Side-chain swaps in a nanobody against RusA

The target is the crossover junction endodeoxyribonuclease RusA: MNEYQFVLPYPPSLNTYWRRRGSQYYISDKGQKYRKDVQQIIRQLKLDIFTKSRLRIKVIADVPDSRRRDLDNILKGLLDSLIHAGFAEDDEQFDDIRVIRGVKVPGGRLGIKITELESV

The starting binder is this nanobody: QVQLVESGGGLVQAGGSLRLSCAASGFTSSISEMAWFRRAPGKEREFVAAILWSSSFPFYTDSVKGRFTISRDHAKNTVSLQMNSLRPEDTAVYYCAARRDPVGGFGESSVEYWGQGTRVTVSA

Backbone model:
């Protein structure tokens, strides 16, 4: 059972990651920057492995400020960027997702552990 | 300038335990992560464990998971590595490491400050 560990920047909020034009959504400039930042990190770690495994992800979210924040607001941007970076094929592969509130850290950050789950 | 000083190394029999400590001094306010690396005879230095400074969130290499525990003491600016169920292949010089920006992985190229190392020998 393989496990991958790394640190990512804190993502833009859900409302900032995507923009709306009429009935369609598209990725914002902040979302595009986050995707690119994550892609660079994943490539440097050689984790653009395009895994087809079922996945568990554990996230410790060190928030950027004292504002009230829903922990799940980070998930869409985080998982989208991991798929875009080539770690996995589809965010549907994440069967077990745990997000833990950390502490305030300037700029924020995510501590990440991803486990490839064994079938059966 | 940050200075790191390791202690706690020594000789131990397989199945035994050791606790390493690393004290940080100097301009430590910008450090966001502390870590342990090790170099076994004839091998390159490898990541063992890291801890995010503020959240105390730990990371471990696969071979030490469940056996080693990294922890820190905020009051003393120290990080510790509790090593249980030691094996002969854990024999190495263990290095304390620190960096300001933990983004990414745990390779030694990202380390900004190193200690001198402390030797751990695990006999069969």

The site lies mostly on the target's strands. The nanobody's CDR2 loop meets target Ile60, Asp62, Arg109 and Lys113, while CDR3 lies along Gln5, Val7 and Pro9 and reaches Ile41 on a helix. Residues are numbered sequentially along each chain, without an antibody numbering scheme.

None of these binders has been made or tested, and all structures and binding effects are predictions. Each candidate is compared with the reference, meaning the best design so far.

The first candidate carries L52D, replacing a CDR2 leucine that rests against target Arg109. Introducing this swap sharply decreases predicted affinity. No reliable bound arrangement emerges. Although aspartate might seem a natural partner for arginine, the leucine probably supplies nonpolar contact that a short, charged group cannot.

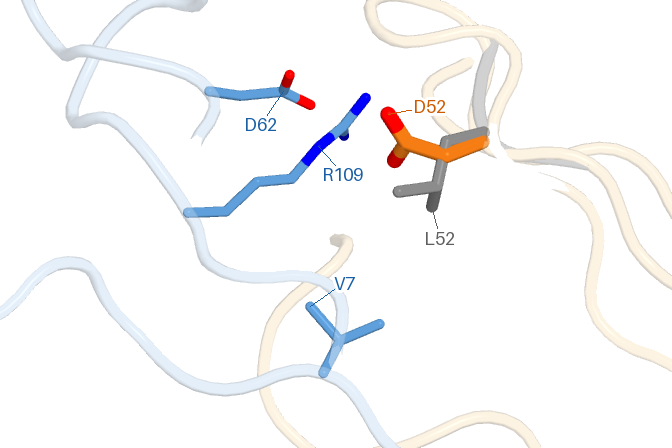
L52D laid onto the earlier design's pose, with the old side chain gray, the new one orange, and target Val7, Asp62 and Arg109 blue. Throughout, dashed lines are the polar contacts of just the one model drawn; a bond that most other predictions lack is treated as absent in the text.

F57I replaces a CDR2 ring lying against target Ile60 and Lys113. Its effect on predicted binding is a large reduction, and the nanobody cannot be placed with confidence. Isoleucine is also hydrophobic, so the position may need the reach and flat face of an aromatic ring.

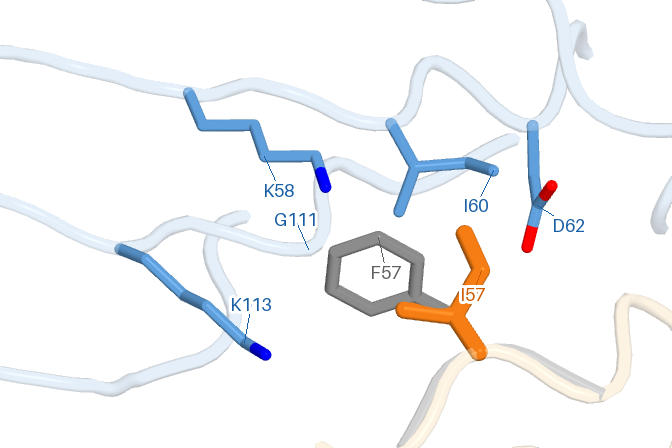
F57I overlaid on the earlier pose, with target Lys58, Ile60, Asp62, Gly111 and Lys113.

The next candidate combines L52F, F57K, P102V and V103T. Binder Leu52 contacts target Arg109, and Phe57 contacts Ile60 and Lys113. In CDR3, Pro102 grazes target Val7 and Arg109, while Val103 sits against Pro9 and Ile41. This variant shows a large loss in computed affinity and has no dependable pose. Putting polar groups at two hydrophobic contacts is a plausible cause, but no single swap can be blamed.

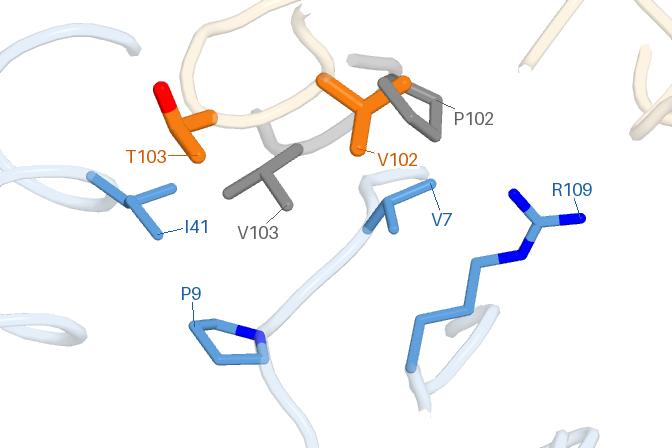
V103T and P102V on the earlier pose, near target Val7, Pro9, Ile41 and Arg109.

S54D changes a CDR2 serine that only brushes the target's Val103, Val105 and Arg109. With this swap in place, the binder is predicted to hold the target more tightly. Asp54 makes fuller contact with target Val105, and its negative charge may suit the nearby Arg109. This candidate becomes the reference.

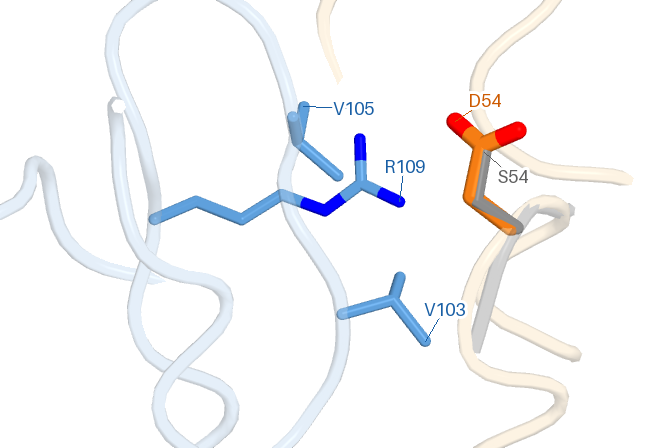
S54D beside target Val103, Val105 and Arg109.

F59L, P102W, G104Y and F106R come together. Binder Phe59, in CDR2, covers target Gln5, Val7 and Lys113. In CDR3, Pro102 meets target Val7 and Arg109, Gly104 forms a backbone-to-backbone hydrogen bond with Val7, and Phe106 leans on Gln5. For this set, the predicted verdict is strongly unfavorable, with no trustworthy pose. One possibility is that bulky side chains keep CDR3 from approaching the target strand closely enough to pair with it.

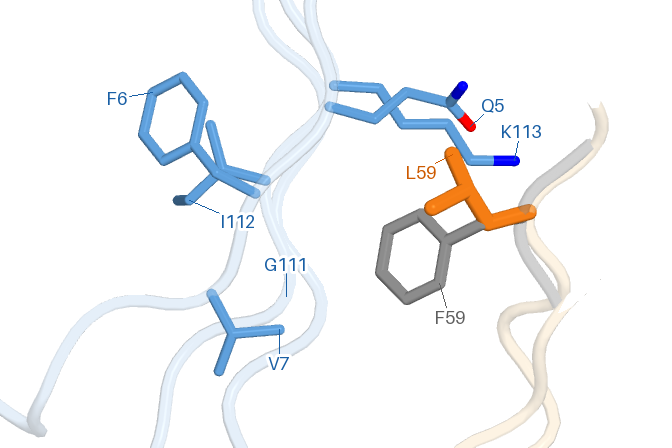
F59L superimposed on the earlier pose, with target Gln5, Val7, Gly111 and Lys113.

S56G removes the side chain of a CDR2 serine that has no consistent contact with the target. Introducing it greatly lowers predicted affinity and leaves the binding position uncertain. The contacts do not explain this, though glycine may loosen the loop in this particular sequence.

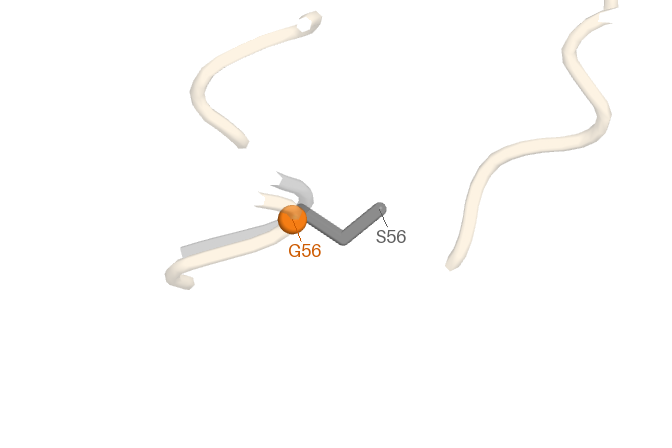
S56G on the earlier pose, with no target residue close enough to draw.

Another candidate joins S32V, F57I, P58G and F59Q. Binder Ser32, in CDR1, lightly touches target Arg109. In CDR2, Phe57 meets target Ile60 and Lys113, the Pro58 backbone hydrogen-bonds to Lys113, and Phe59 covers Gln5, Val7 and Lys113. The modelled effect on binding is a steep reduction, without a credible pose. F57I is already damaging alone in the starting design, and removing a second ring and a rigid proline may compound the harm.

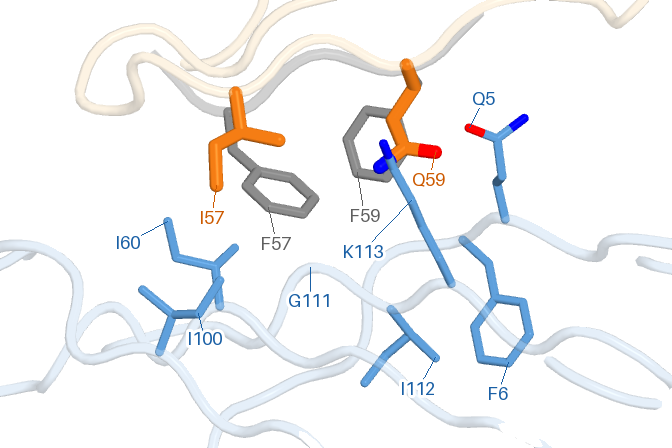
F59Q and F57I overlaid on the earlier pose, with target Gln5, Ile60, Ile100 and Lys113.

S32E, P58W, F59M and G104F alter the same binder Ser32, Pro58 and Phe59, along with Gly104, the backbone partner of target Val7. This variant shows a large predicted loss in affinity, and its placement is unresolved. Large rings at two positions that make backbone hydrogen bonds may distort the fit, although the swaps are not separated here.

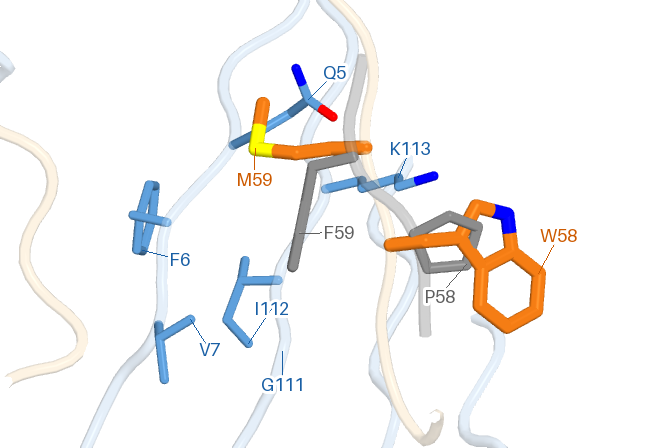
F59M and P58W on the earlier pose, near target Gln5, Val7, Gly111 and Lys113.

S55K replaces a CDR2 serine that hydrogen-bonds to target Asp62. With lysine there, the nanobody is expected to bind far more loosely. No convincing complex appears, despite the opposite charges. Lysine is probably too long for a spot where a small hydroxyl already reaches its partner.

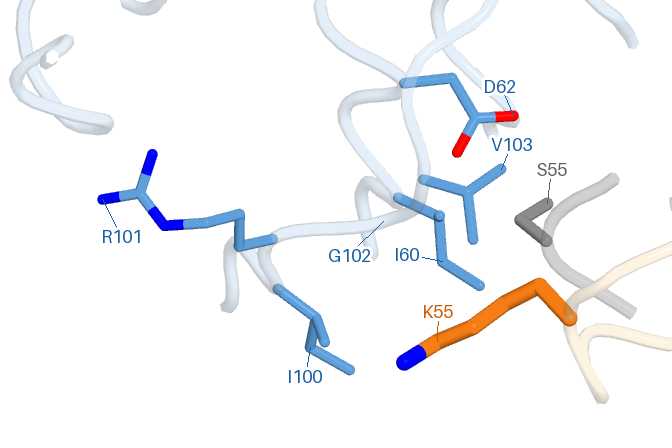
S55K among target Ile60, Asp62, Ile100 and Val103.

F106H exchanges the CDR3 phenylalanine that leans on target Gln5. Here the predicted binding verdict is favorable. His106 only skims Gln5, so added contact does not explain the gain. A smaller, more polar ring may be easier to accommodate in this version of the binder. The reference now carries S54D and F106H.

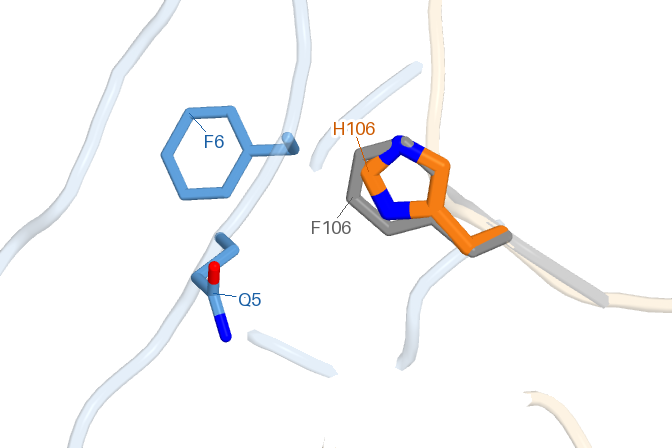
F106H beside target Gln5 and Phe6.

The next swaps are F57E, F59W, P102W and G104Y. In the reference, binder Phe57 contacts target Lys58, Ile60, Gly111 and Lys113, and Phe59 contacts Gln5 and Val7. Binder Pro102 meets target Val7 and Arg109, and Gly104 pairs with the Val7 backbone. Introducing the set decreases computed affinity severely. The nanobody takes a different pose: Glu57 grazes target Phe6, Val7 and Leu45, while Trp59 lies on Val7, Leu8, Pro9 and Arg109. Binder Trp102 reaches target Lys58 and Arg98, and Tyr104 brushes Arg98. These contacts apparently cannot replace the original ring packing and backbone pairing.

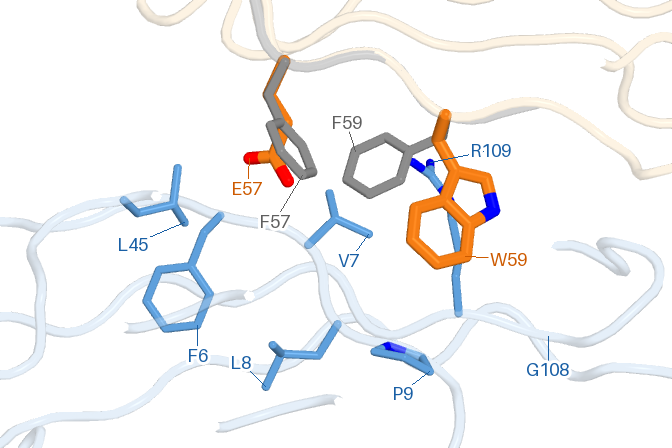
F59W and F57E, with the old binder laid onto the new pose, near target Phe6, Val7, Pro9, Leu45 and Arg109.

D101R reverses the charge of a CDR3 aspartate with no lasting target contact. Judged against the reference, the effect is a large reduction in predicted binding. Arg101 just reaches target Gln44, and binder Ser32 gains a backbone hydrogen bond to Arg109. However, binder Asp54 loses the salt bridge it makes with Arg109 in the reference, and Pro102 loses its packing against target Val7. The swap may reshape the loop, or add unwelcome positive charge near Arg109.

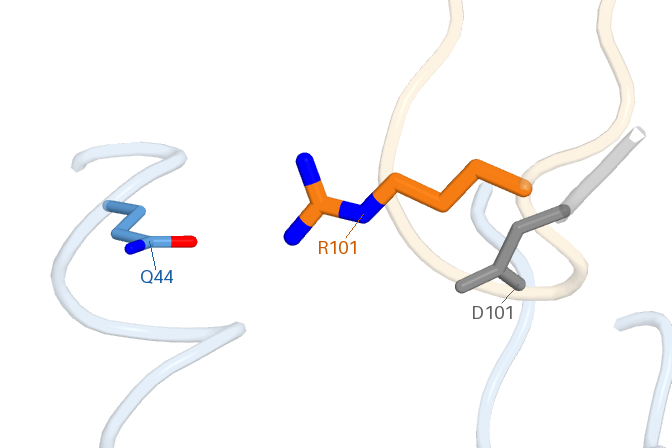
D101R with target Gln44.

E33A, S56G, F57W and H106F form the next candidate. Binder Glu33, in CDR1, grazes target Val7, and Ser56 has no steady partner. Binder Phe57 lies against target Lys58, Ile60, Gly111 and Lys113, and His106 skims Gln5. This variant shows a gain in predicted affinity and becomes the reference.

Trp57 now contacts target Ile60, Ile100 and Lys113, and the restored Phe106 covers Gln5 and Val7, while Ala33 and Gly56 make no steady contact. Elsewhere, binder Ser32 gains a backbone hydrogen bond to target Arg109, and binder Val103 adds contacts with Val7 and Leu8. The Asp54 salt bridge is lost, as is the packing of binder Phe59 and Pro102 against Val7. The larger ring at position 57 may help, but no swap is isolated. The set includes S56G, harmful alone, and undoes the helpful F106H, so either their effects depend on context or the other swaps outweigh them.

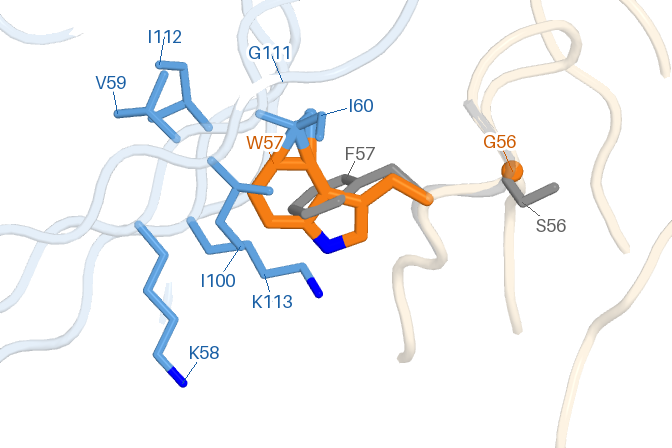
F57W and S56G with target Lys58, Ile60, Ile100, Gly111 and Lys113.

D54G, R99K, V103K and G105R are tried together. Binder Asp54 rests on target Val105, and Arg99 brushes Val7. Binder Val103 nestles among target Val7, Leu8, Pro9 and Ile41, while Gly105 lightly touches Gln5, Phe6 and Leu45. With these swaps, the nanobody is predicted to bind much more loosely and has no reliable pose. Long, charged side chains facing a mostly hydrophobic surface are one likely cause.

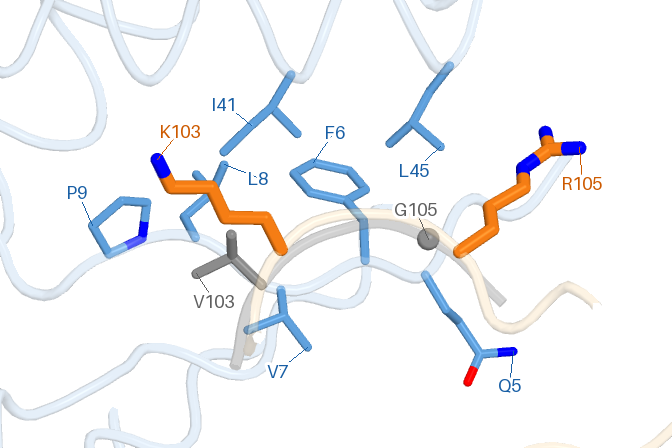
V103K and G105R near target Gln5, Phe6, Val7, Pro9, Ile41 and Leu45.

V103E changes only the binder valine that sits among target Val7, Leu8, Pro9 and Ile41. The computed binding verdict is strongly unfavorable, and the complex cannot be modelled with confidence. Burying a carboxylate in this patch is probably costly. A need for a nonpolar residue also fits the combinations that place threonine or lysine here.

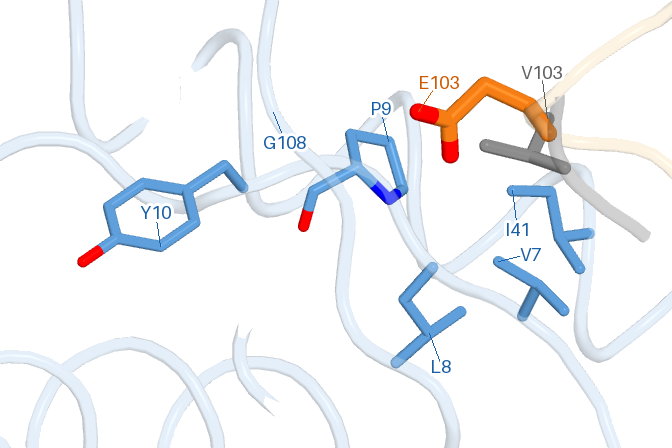
V103E on the earlier pose, with target Val7, Leu8, Pro9 and Ile41.

The best design overall carries E33A, S54D, S56G and F57W, with position 106 back to phenylalanine, and is predicted to bind far better than the start, through a confidently modelled interface. Its sequence is: QVQLVESGGGLVQAGGSLRLSCAASGFTSSISAMAWFRRAPGKEREFVAAILWDSGWPFYTDSVKGRFTISRDHAKNTVSLQMNSLRPEDTAVYYCAARRDPVGGFGESSVEYWGQGTRVTVSA

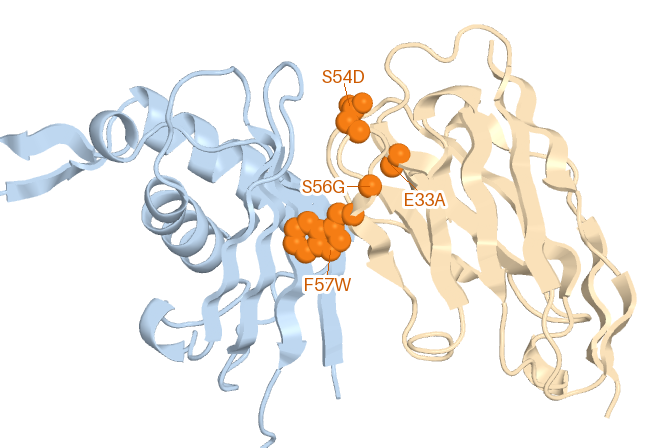
The final complex, with the target pale blue, the binder pale orange, and side chains that differ from the start as orange spheres.

Against RusA, the predictions favor a binder that combines hydrophobic packing with backbone hydrogen bonds to the target's strands. Binder position 57 suits an aromatic ring against target Ile60 and Lys113, with the tryptophan of the best design also reaching Ile100. Binder position 103 suits a compact nonpolar residue beside target Pro9 and Ile41. In CDR2, single swaps favor leucine at 52 against target Arg109, aspartate at 54 beside Val105, and a small hydrogen-bonding serine at 55 facing target Asp62. The best design also keeps rings at 59 and 106 over target Gln5, though 59 is never varied alone and 106 accepts histidine too.

Around these side chains, binder Ser32, Pro58, Tyr60 and Gly104 make backbone hydrogen bonds to target Arg109, Lys113, Gln5 and Val7 respectively, and binder Lys65 forms a salt bridge with target Glu3. The predictions disfavor an acidic residue at binder position 52 or 103, a long basic one at 55 or 101, loss of the ring at 57, glycine at 56 as a lone swap, and combinations that put bulk in place of Gly104. An opposite charge nearby on the target is not enough to justify a swap, since the new side chain must also fit.